# A nanobody against a DUF7768 protein

One glutamate stands out in this site on the DUF7768 domain-containing protein from Eubacteriales: it sits on a helix and meets three consecutive residues of the nanobody's CDR2 loop. Beside it, a strand and the target's C-terminal tail face CDR1 and CDR3.

Target sequence: MKLIYICSPYRGDTESNAAKARGYCRFACREGVVPIAPHLIYPQFLDDDIPEERETAMHLGTELLKRCDELWVFGDRISEGMKAELEAAEKSGIKIRYFKERGGEIHEDMA

Starting nanobody: DVQLVESGGGLVQPGGSLRLSCAASGFTFDTYMMSWFRQAPGKEREFIGAIFSISRETYYADSEKGRFTISRDNSKNTLYLQMNSLRPEDTAVYYCAATRIGIPRSVDDYYYWGQGTLVTVSS

In silico complex, binder last:
């Protein structure tokens, strides 16, 4: 079973973004993969508003990403945190896949 | 309709320079790592180098000696290869290719390929 790093927005409207991220993880489960979403996990015990703790979360996320088979990108825009994750995936040889939501359904965007 | 179209090939004298272009359409260029390959007569397709989609950093095959420079212009959906100090050994068909795999190891890791442009280095 493939381990999949879930890459989606978090900062800003964090409640809405977390709810969307849970939906992306549910989609990944239905696709038959093991999703992991650090932005649903690390805020439970690391404060994103404390610079040292944000740096720790990003470092831990990068270490986790290196152990994943793929990175799946969701959402309509790429945040600064997502850019860092994408750069790390590129440099680690991780396959990157992009997904869009249309009419309540999630589809891979090969375009 | 994904297309990659190389251009700028031709006949050039040893020691000369040439700039190749690869025009991309039918996909979101900004999300793809872009690479250059070449294939000399009777040889396998050889990796030259790549430029990352997000970081825009480049990397080159270990055999590359710094004569070639890869760049991209995302506003024009175009990949470039600047070739300097050309030698007869550089004679080949040059291909651009696109993938979303971070550090591809083989030609099988690329999703899209151009048709190629011929570069001939001869007196």
């Amino acid at each position: 079973m493939k381990l999949i790093y879930i890459c989606s927005p978090y900062r800003g409207d964090t409640e809405s973004n977390a709810a969307k991220a849970r939906g992306y993880c549910r989609f990944a489960c239905r696709e038959g993969v093991v999703p992991i979403a650090p932005h649903l996990i690390y805020p439970q015990f690391l404060d994103d508003d404390i610079p040292e703790e944000r740096e720790t979360a990003m470092h831990l996320g990068t270490e986790l990403l290196k152990r994943c088979d793929e990175l799946w990108v969701f959402g309509d825009r790429i945040s600064e945190g997502m850019k860092a994750e994408l750069e790390a995936a590129e440099k680690s040889g991780i396959k990157i896949r992009y997904f869009k939501e249309r009419g309540g359904e999630i589809h891979e965007d090969m375009a | 309709d994904v297309q990659l179209v190389e251009s700028g090939g031709g006949l050039v004298q040893p020691g000369g320079s040439l700039r190749l272009s690869c025009a991309a359409s039918g996909f979101t260029f900004d999300t793809y790592m872009m690479s250059w390959f070449r294939q000399a007569p009777g040889k396998e397709r050889e990796f030259i180098g790549a430029i990352f989609s997000i970081s825009r950093e480049t990397y080159y095959a270990d055999s590359e000696k710094g004569r070639f420079t890869i760049s991209r212009d995302n506003s024009k959906n175009t990949l470039y290869l600047q070739m300097n100090s050309l030698r007869p050994e550089d004679t080949a068909v040059y291909y651009c290719a696109a993938t979303r795999i971070g550090i591809p190891r083989s030609v099988d890791d690329y999703y899209y390929w151009g048709q190629g442009t011929l570069v001939t280095v001869s007196s």

All structures and binding outcomes here are computed, not measured in the lab. Each variant makes one change to the template, meaning the best design so far. Residues belong to the nanobody unless marked as the target's.

## CDR2 and the target helix

What is the expected effect of E57N on binding?

Result: Binding is likely far weaker than the template's. E57 forms a salt bridge with target K91. Asparagine is shorter and neutral, and the variant has no reliable pose, which suggests that the charge pair matters.

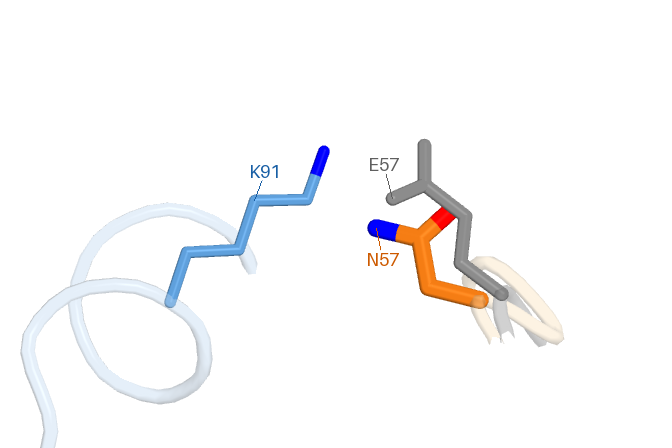
E57N laid onto the template's pose near target K91, with the old side chain gray, the new one orange and target residues blue. Here and below, any dashes link polar atoms that lie close in one sampled model; a bond that most other predictions lack is treated as absent in the text.

If S55Y were built, would it beat the template?

Result: Probably not; it is predicted to fall far short. S55 rests against target E87. With tyrosine the binding pose becomes uncertain, perhaps because a large ring cannot fit so close to the helix.

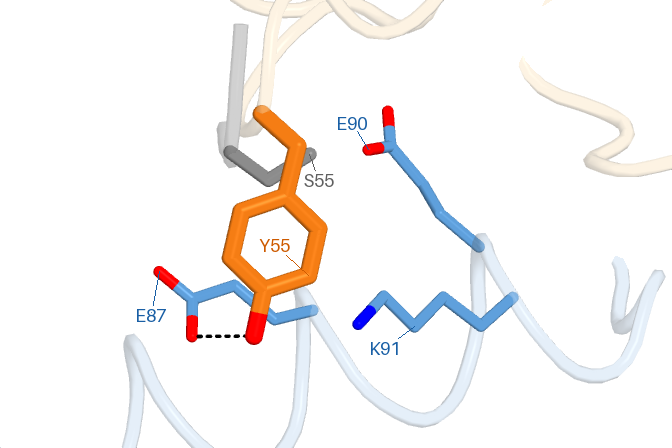
S55Y with target E87, E90 and K91.

## CDR1 and CDR3 along the strand and tail

Does T31Y improve recognition of the target?

Result: No, predicted recognition worsens sharply. T31 in CDR1 lies against Y98 on the target strand. The variant cannot be placed with confidence, and crowding between the two rings is a plausible cause.

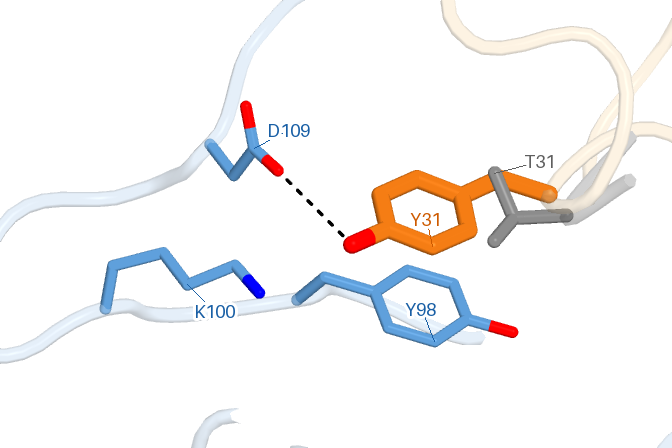
T31Y with target Y98, K100 and D109.

How is G102E expected to compare with the template?

Result: Binding is likely much impaired. G102 in CDR3 makes a backbone-to-backbone hydrogen bond with target I94. Glutamate adds bulk and charge where the chains run close, which may explain why no dependable pose emerges.

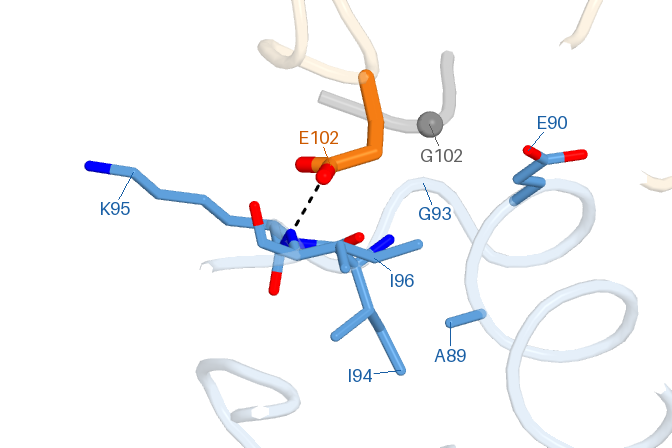
G102E with target residues including G93, I94 and K95.

Would a Y32L variant bind better than the template?

Result: Probably not; it is predicted to be far worse. Y32 in CDR1 hydrogen-bonds to the backbone of target M110. Leucine has no hydroxyl to offer, a possible reason that the modelled complex becomes uncertain.

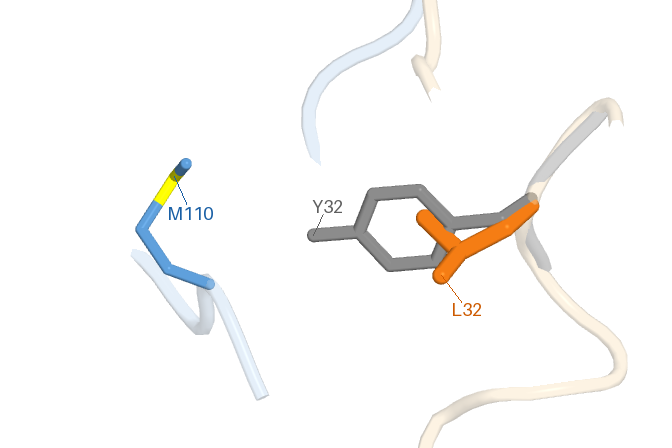
Y32L laid onto the template's pose near target M110.

Does I101Y confer better recognition?

Result: No, computed recognition drops steeply. I101 in CDR3 sits against target K95, whose long hydrocarbon stem suits an aliphatic partner. Tyrosine may be too large here, though there is no trustworthy pose to confirm it.

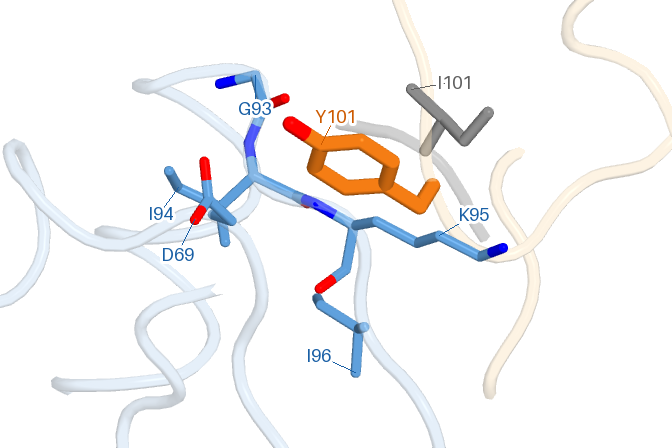
I101Y laid onto the template's pose near target I94, K95 and I96.

What binding outcome is expected for R100V?

Result: A large loss is likely. R100 in CDR3 pairs its backbone with target I96, leans on target Y98 and hydrogen-bonds to the backbone of target D109 and A111. Valine gives no convincing pose, presumably because it lacks the reach and polar tip to link strand and tail.

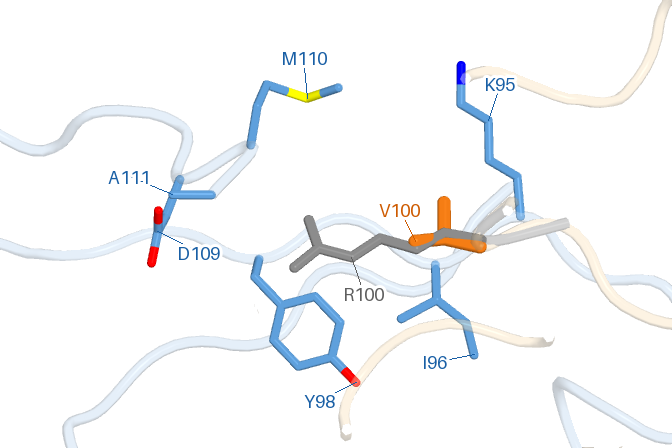
R100V laid onto the template's pose near target I96, Y98, D109 and A111.

Assuming F27V were built, would it beat the template?

Result: Most likely, yes; predicted binding improves, and this variant becomes the template. Both side chains at this CDR1 position touch A111, the target's last residue. Neighbouring T28 now uses its own backbone to hydrogen-bond to that residue's backbone, so the smaller valine may let loop and tail settle together better.

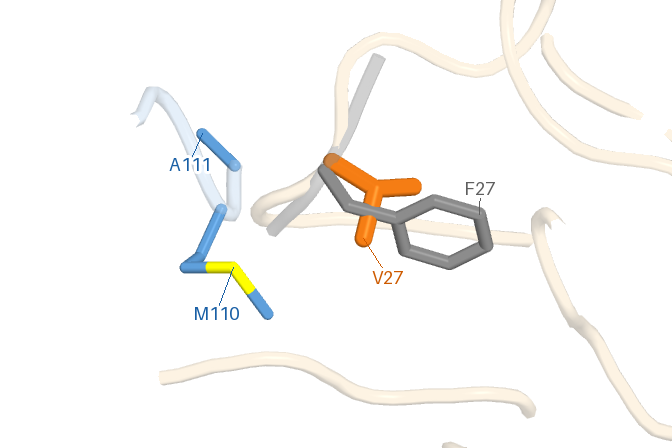
F27V with target M110 and A111.

## CDR2 around target E90 and K91

Does S53A improve recognition of the target?

Result: Yes, predicted recognition improves, and S53A joins F27V in the template. Alanine gives up serine's side-chain hydrogen bond to target E90 but keeps the backbone one. Meanwhile S55 gains both backbone and side-chain bonds to that glutamate, which may more than repay the loss.

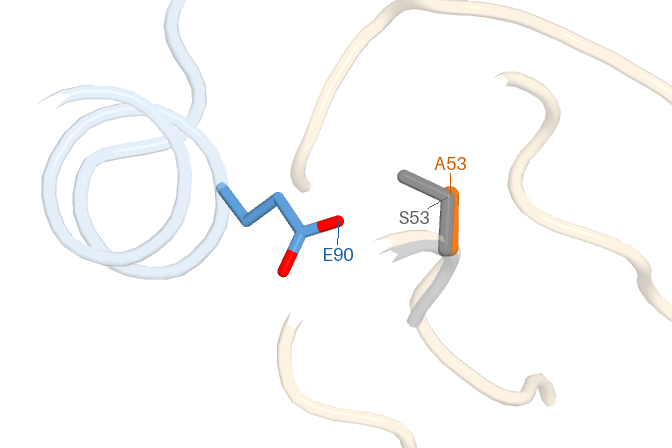
S53A with target E90.

How is E57A expected to affect binding?

Result: It is likely far weaker than the template's. Alanine cannot form the salt bridge with target K91, and the pose is unreliable. Two different neutral replacements fare badly here, pointing to a need for glutamate's charge, and perhaps its length.

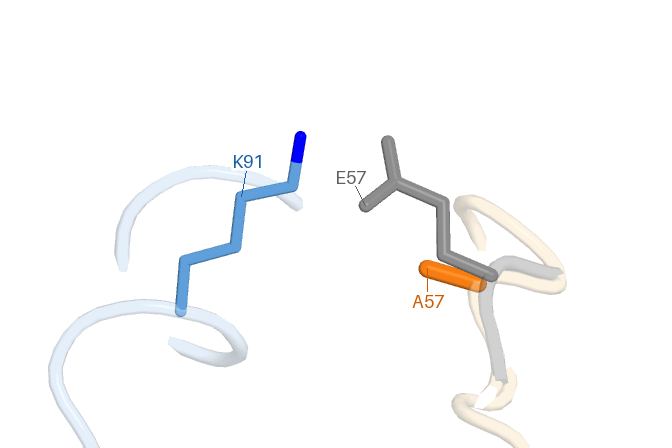
E57A laid onto the template's pose near target K91.

## CDR3 and the edge of the interface

If V107L were made, would it outdo the template?

Result: Most likely, yes; it is predicted to bind better and is carried forward. Neither residue holds a lasting contact with the target. In CDR2, F52 regains the packing against target K91 that it has in the starting design. The effect may be indirect, as contacts at position 107 do not explain it.

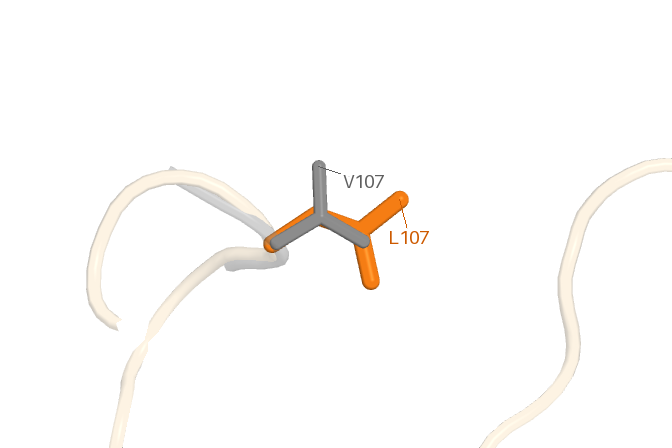
V107L, with no target residue close enough to draw.

Does R100I confer better recognition?

Result: No, modelled recognition is far worse. Isoleucine's side chain cannot replace arginine's hydrogen bonds to target D109 and A111, and the nanobody finds no clear placement. As with valine, a branched hydrophobic side chain seems a poor substitute.

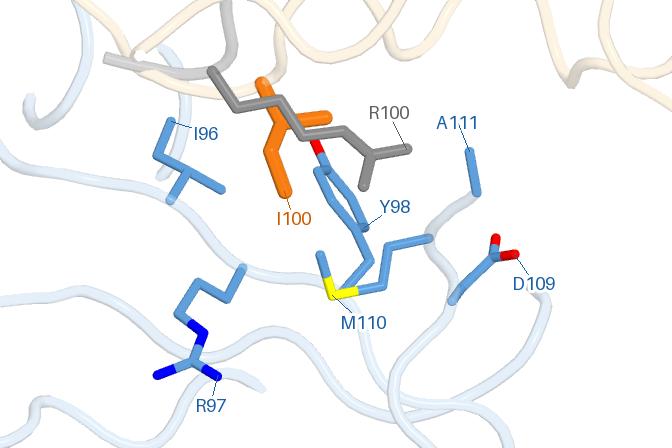
R100I with target residues including I96, Y98, D109 and A111.

What is the expected outcome of R100Q?

Result: Binding is likely impaired. Glutamine keeps the backbone pairing with target I96 and the packing against target Y98, but loses the bonds to target D109 and A111. Y32 also loses its contact with target A111, and Y112 its bond to target M110. An unbranched stem apparently serves the strand, while arginine's tip helps secure the tail.

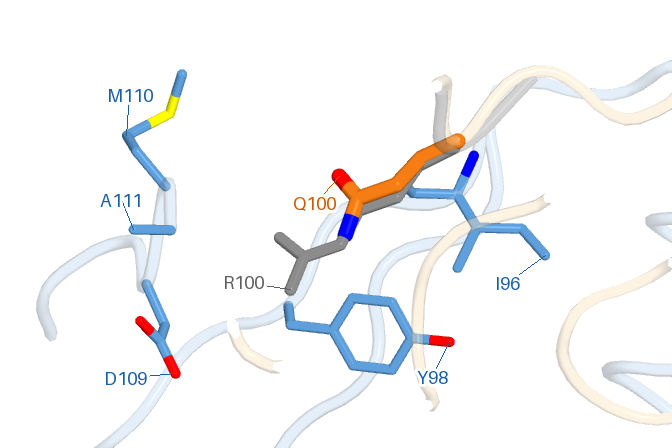
R100Q with target I96, Y98, D109, M110 and A111.

Would Y111F beat the template at binding?

Result: Probably not; it is predicted to fall short. Y111 lies against target M110 in the starting design, but in this template it only grazes target K95, as does phenylalanine. The contacts do not reveal why removing the hydroxyl hurts.

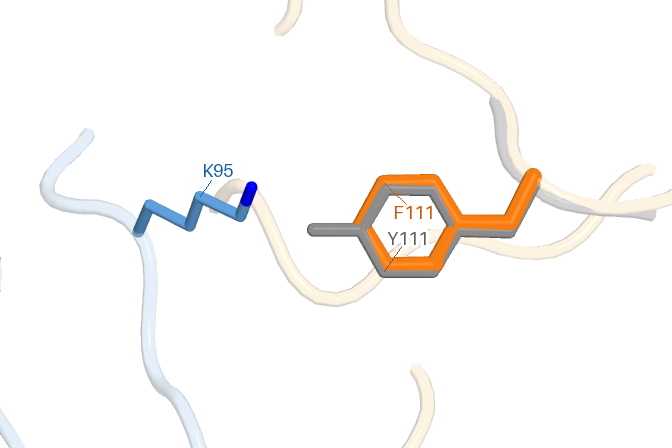
Y111F with target K95.

Does Y112W improve recognition?

Result: No; predicted recognition is about the same, so the template keeps Y112. Tyrosine hydrogen-bonds to the backbone of target M110, whereas tryptophan only brushes that residue. Y111 gains packing against target M110, and Y32 loses its contact with target A111. These shifts may roughly cancel.

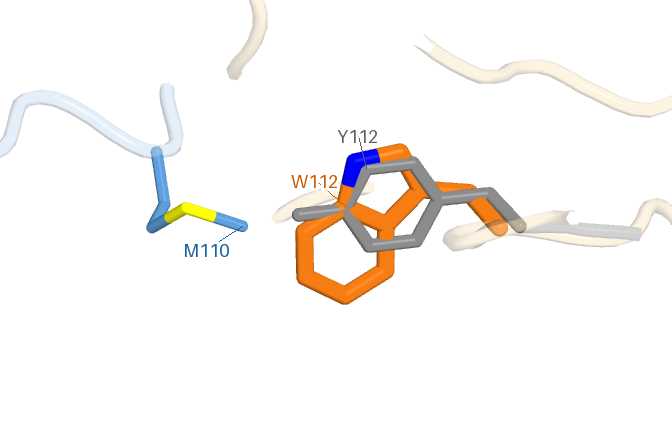
Y112W with target M110.

## CDR2 on the helix face

How is I54R expected to compare with the template?

Result: Binding is likely much weaker. I54 nestles against target K83, L86, E87 and E90, and its backbone bonds to the last of these. Arginine yields no credible pose despite the nearby glutamates. This patch probably prefers compact hydrophobic packing against the leucine and the stems of the charged residues.

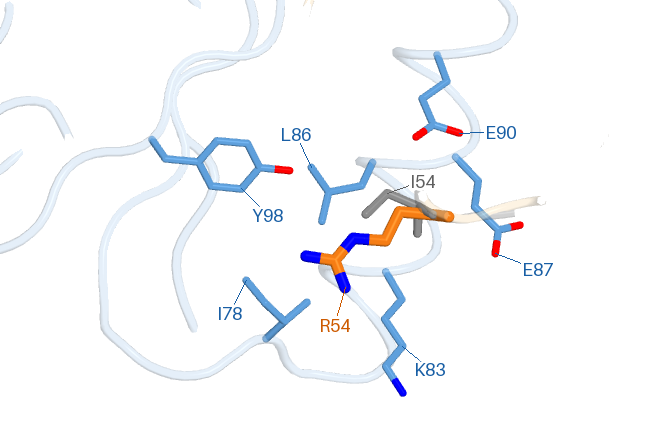
I54R with target residues including K83, L86, E87 and E90.

## What this target wants from a binder

The best design combines F27V, S53A and V107L, and is predicted to bind far better than the start, with a confidently modelled interface.

Final nanobody: DVQLVESGGGLVQPGGSLRLSCAASGVTFDTYMMSWFRQAPGKEREFIGAIFAISRETYYADSEKGRFTISRDNSKNTLYLQMNSLRPEDTAVYYCAATRIGIPRSLDDYYYWGQGTLVTVSS

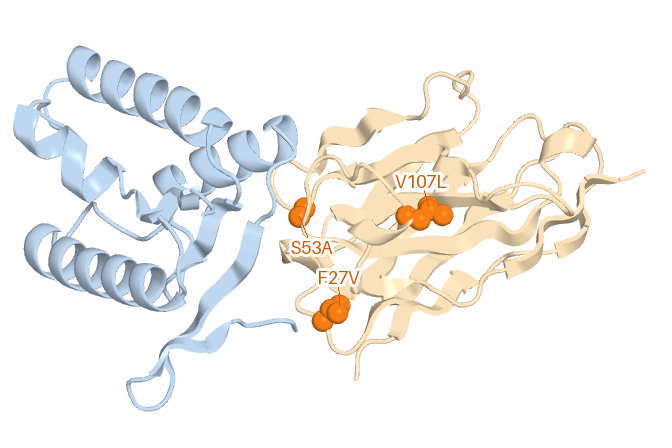
The final complex, with the target pale blue, the nanobody pale orange and the side chains that differ from the start as orange spheres.

At the helix, the predictions favor a hydrophobic I54, an acidic E57 opposite target K91, and small residues at 53 and 55 that let CDR2 surround target E90 with hydrogen bonds. F52 packs alongside.

Along the strand and tail, they favor arginine at 100 to span both, isoleucine at 101 against target K95, and tyrosine at 32 to bond with the backbone of target M110. Valine is preferred to phenylalanine at 27. Leucine at 107 and tyrosine at 111 are favored for unclear reasons, while 112 accepts tyrosine or tryptophan.

The predictions argue against neutralizing E57, shortening R100, putting arginine at 54 or leucine at 32, and introducing bulky side chains at 31, 55, 101 or 102.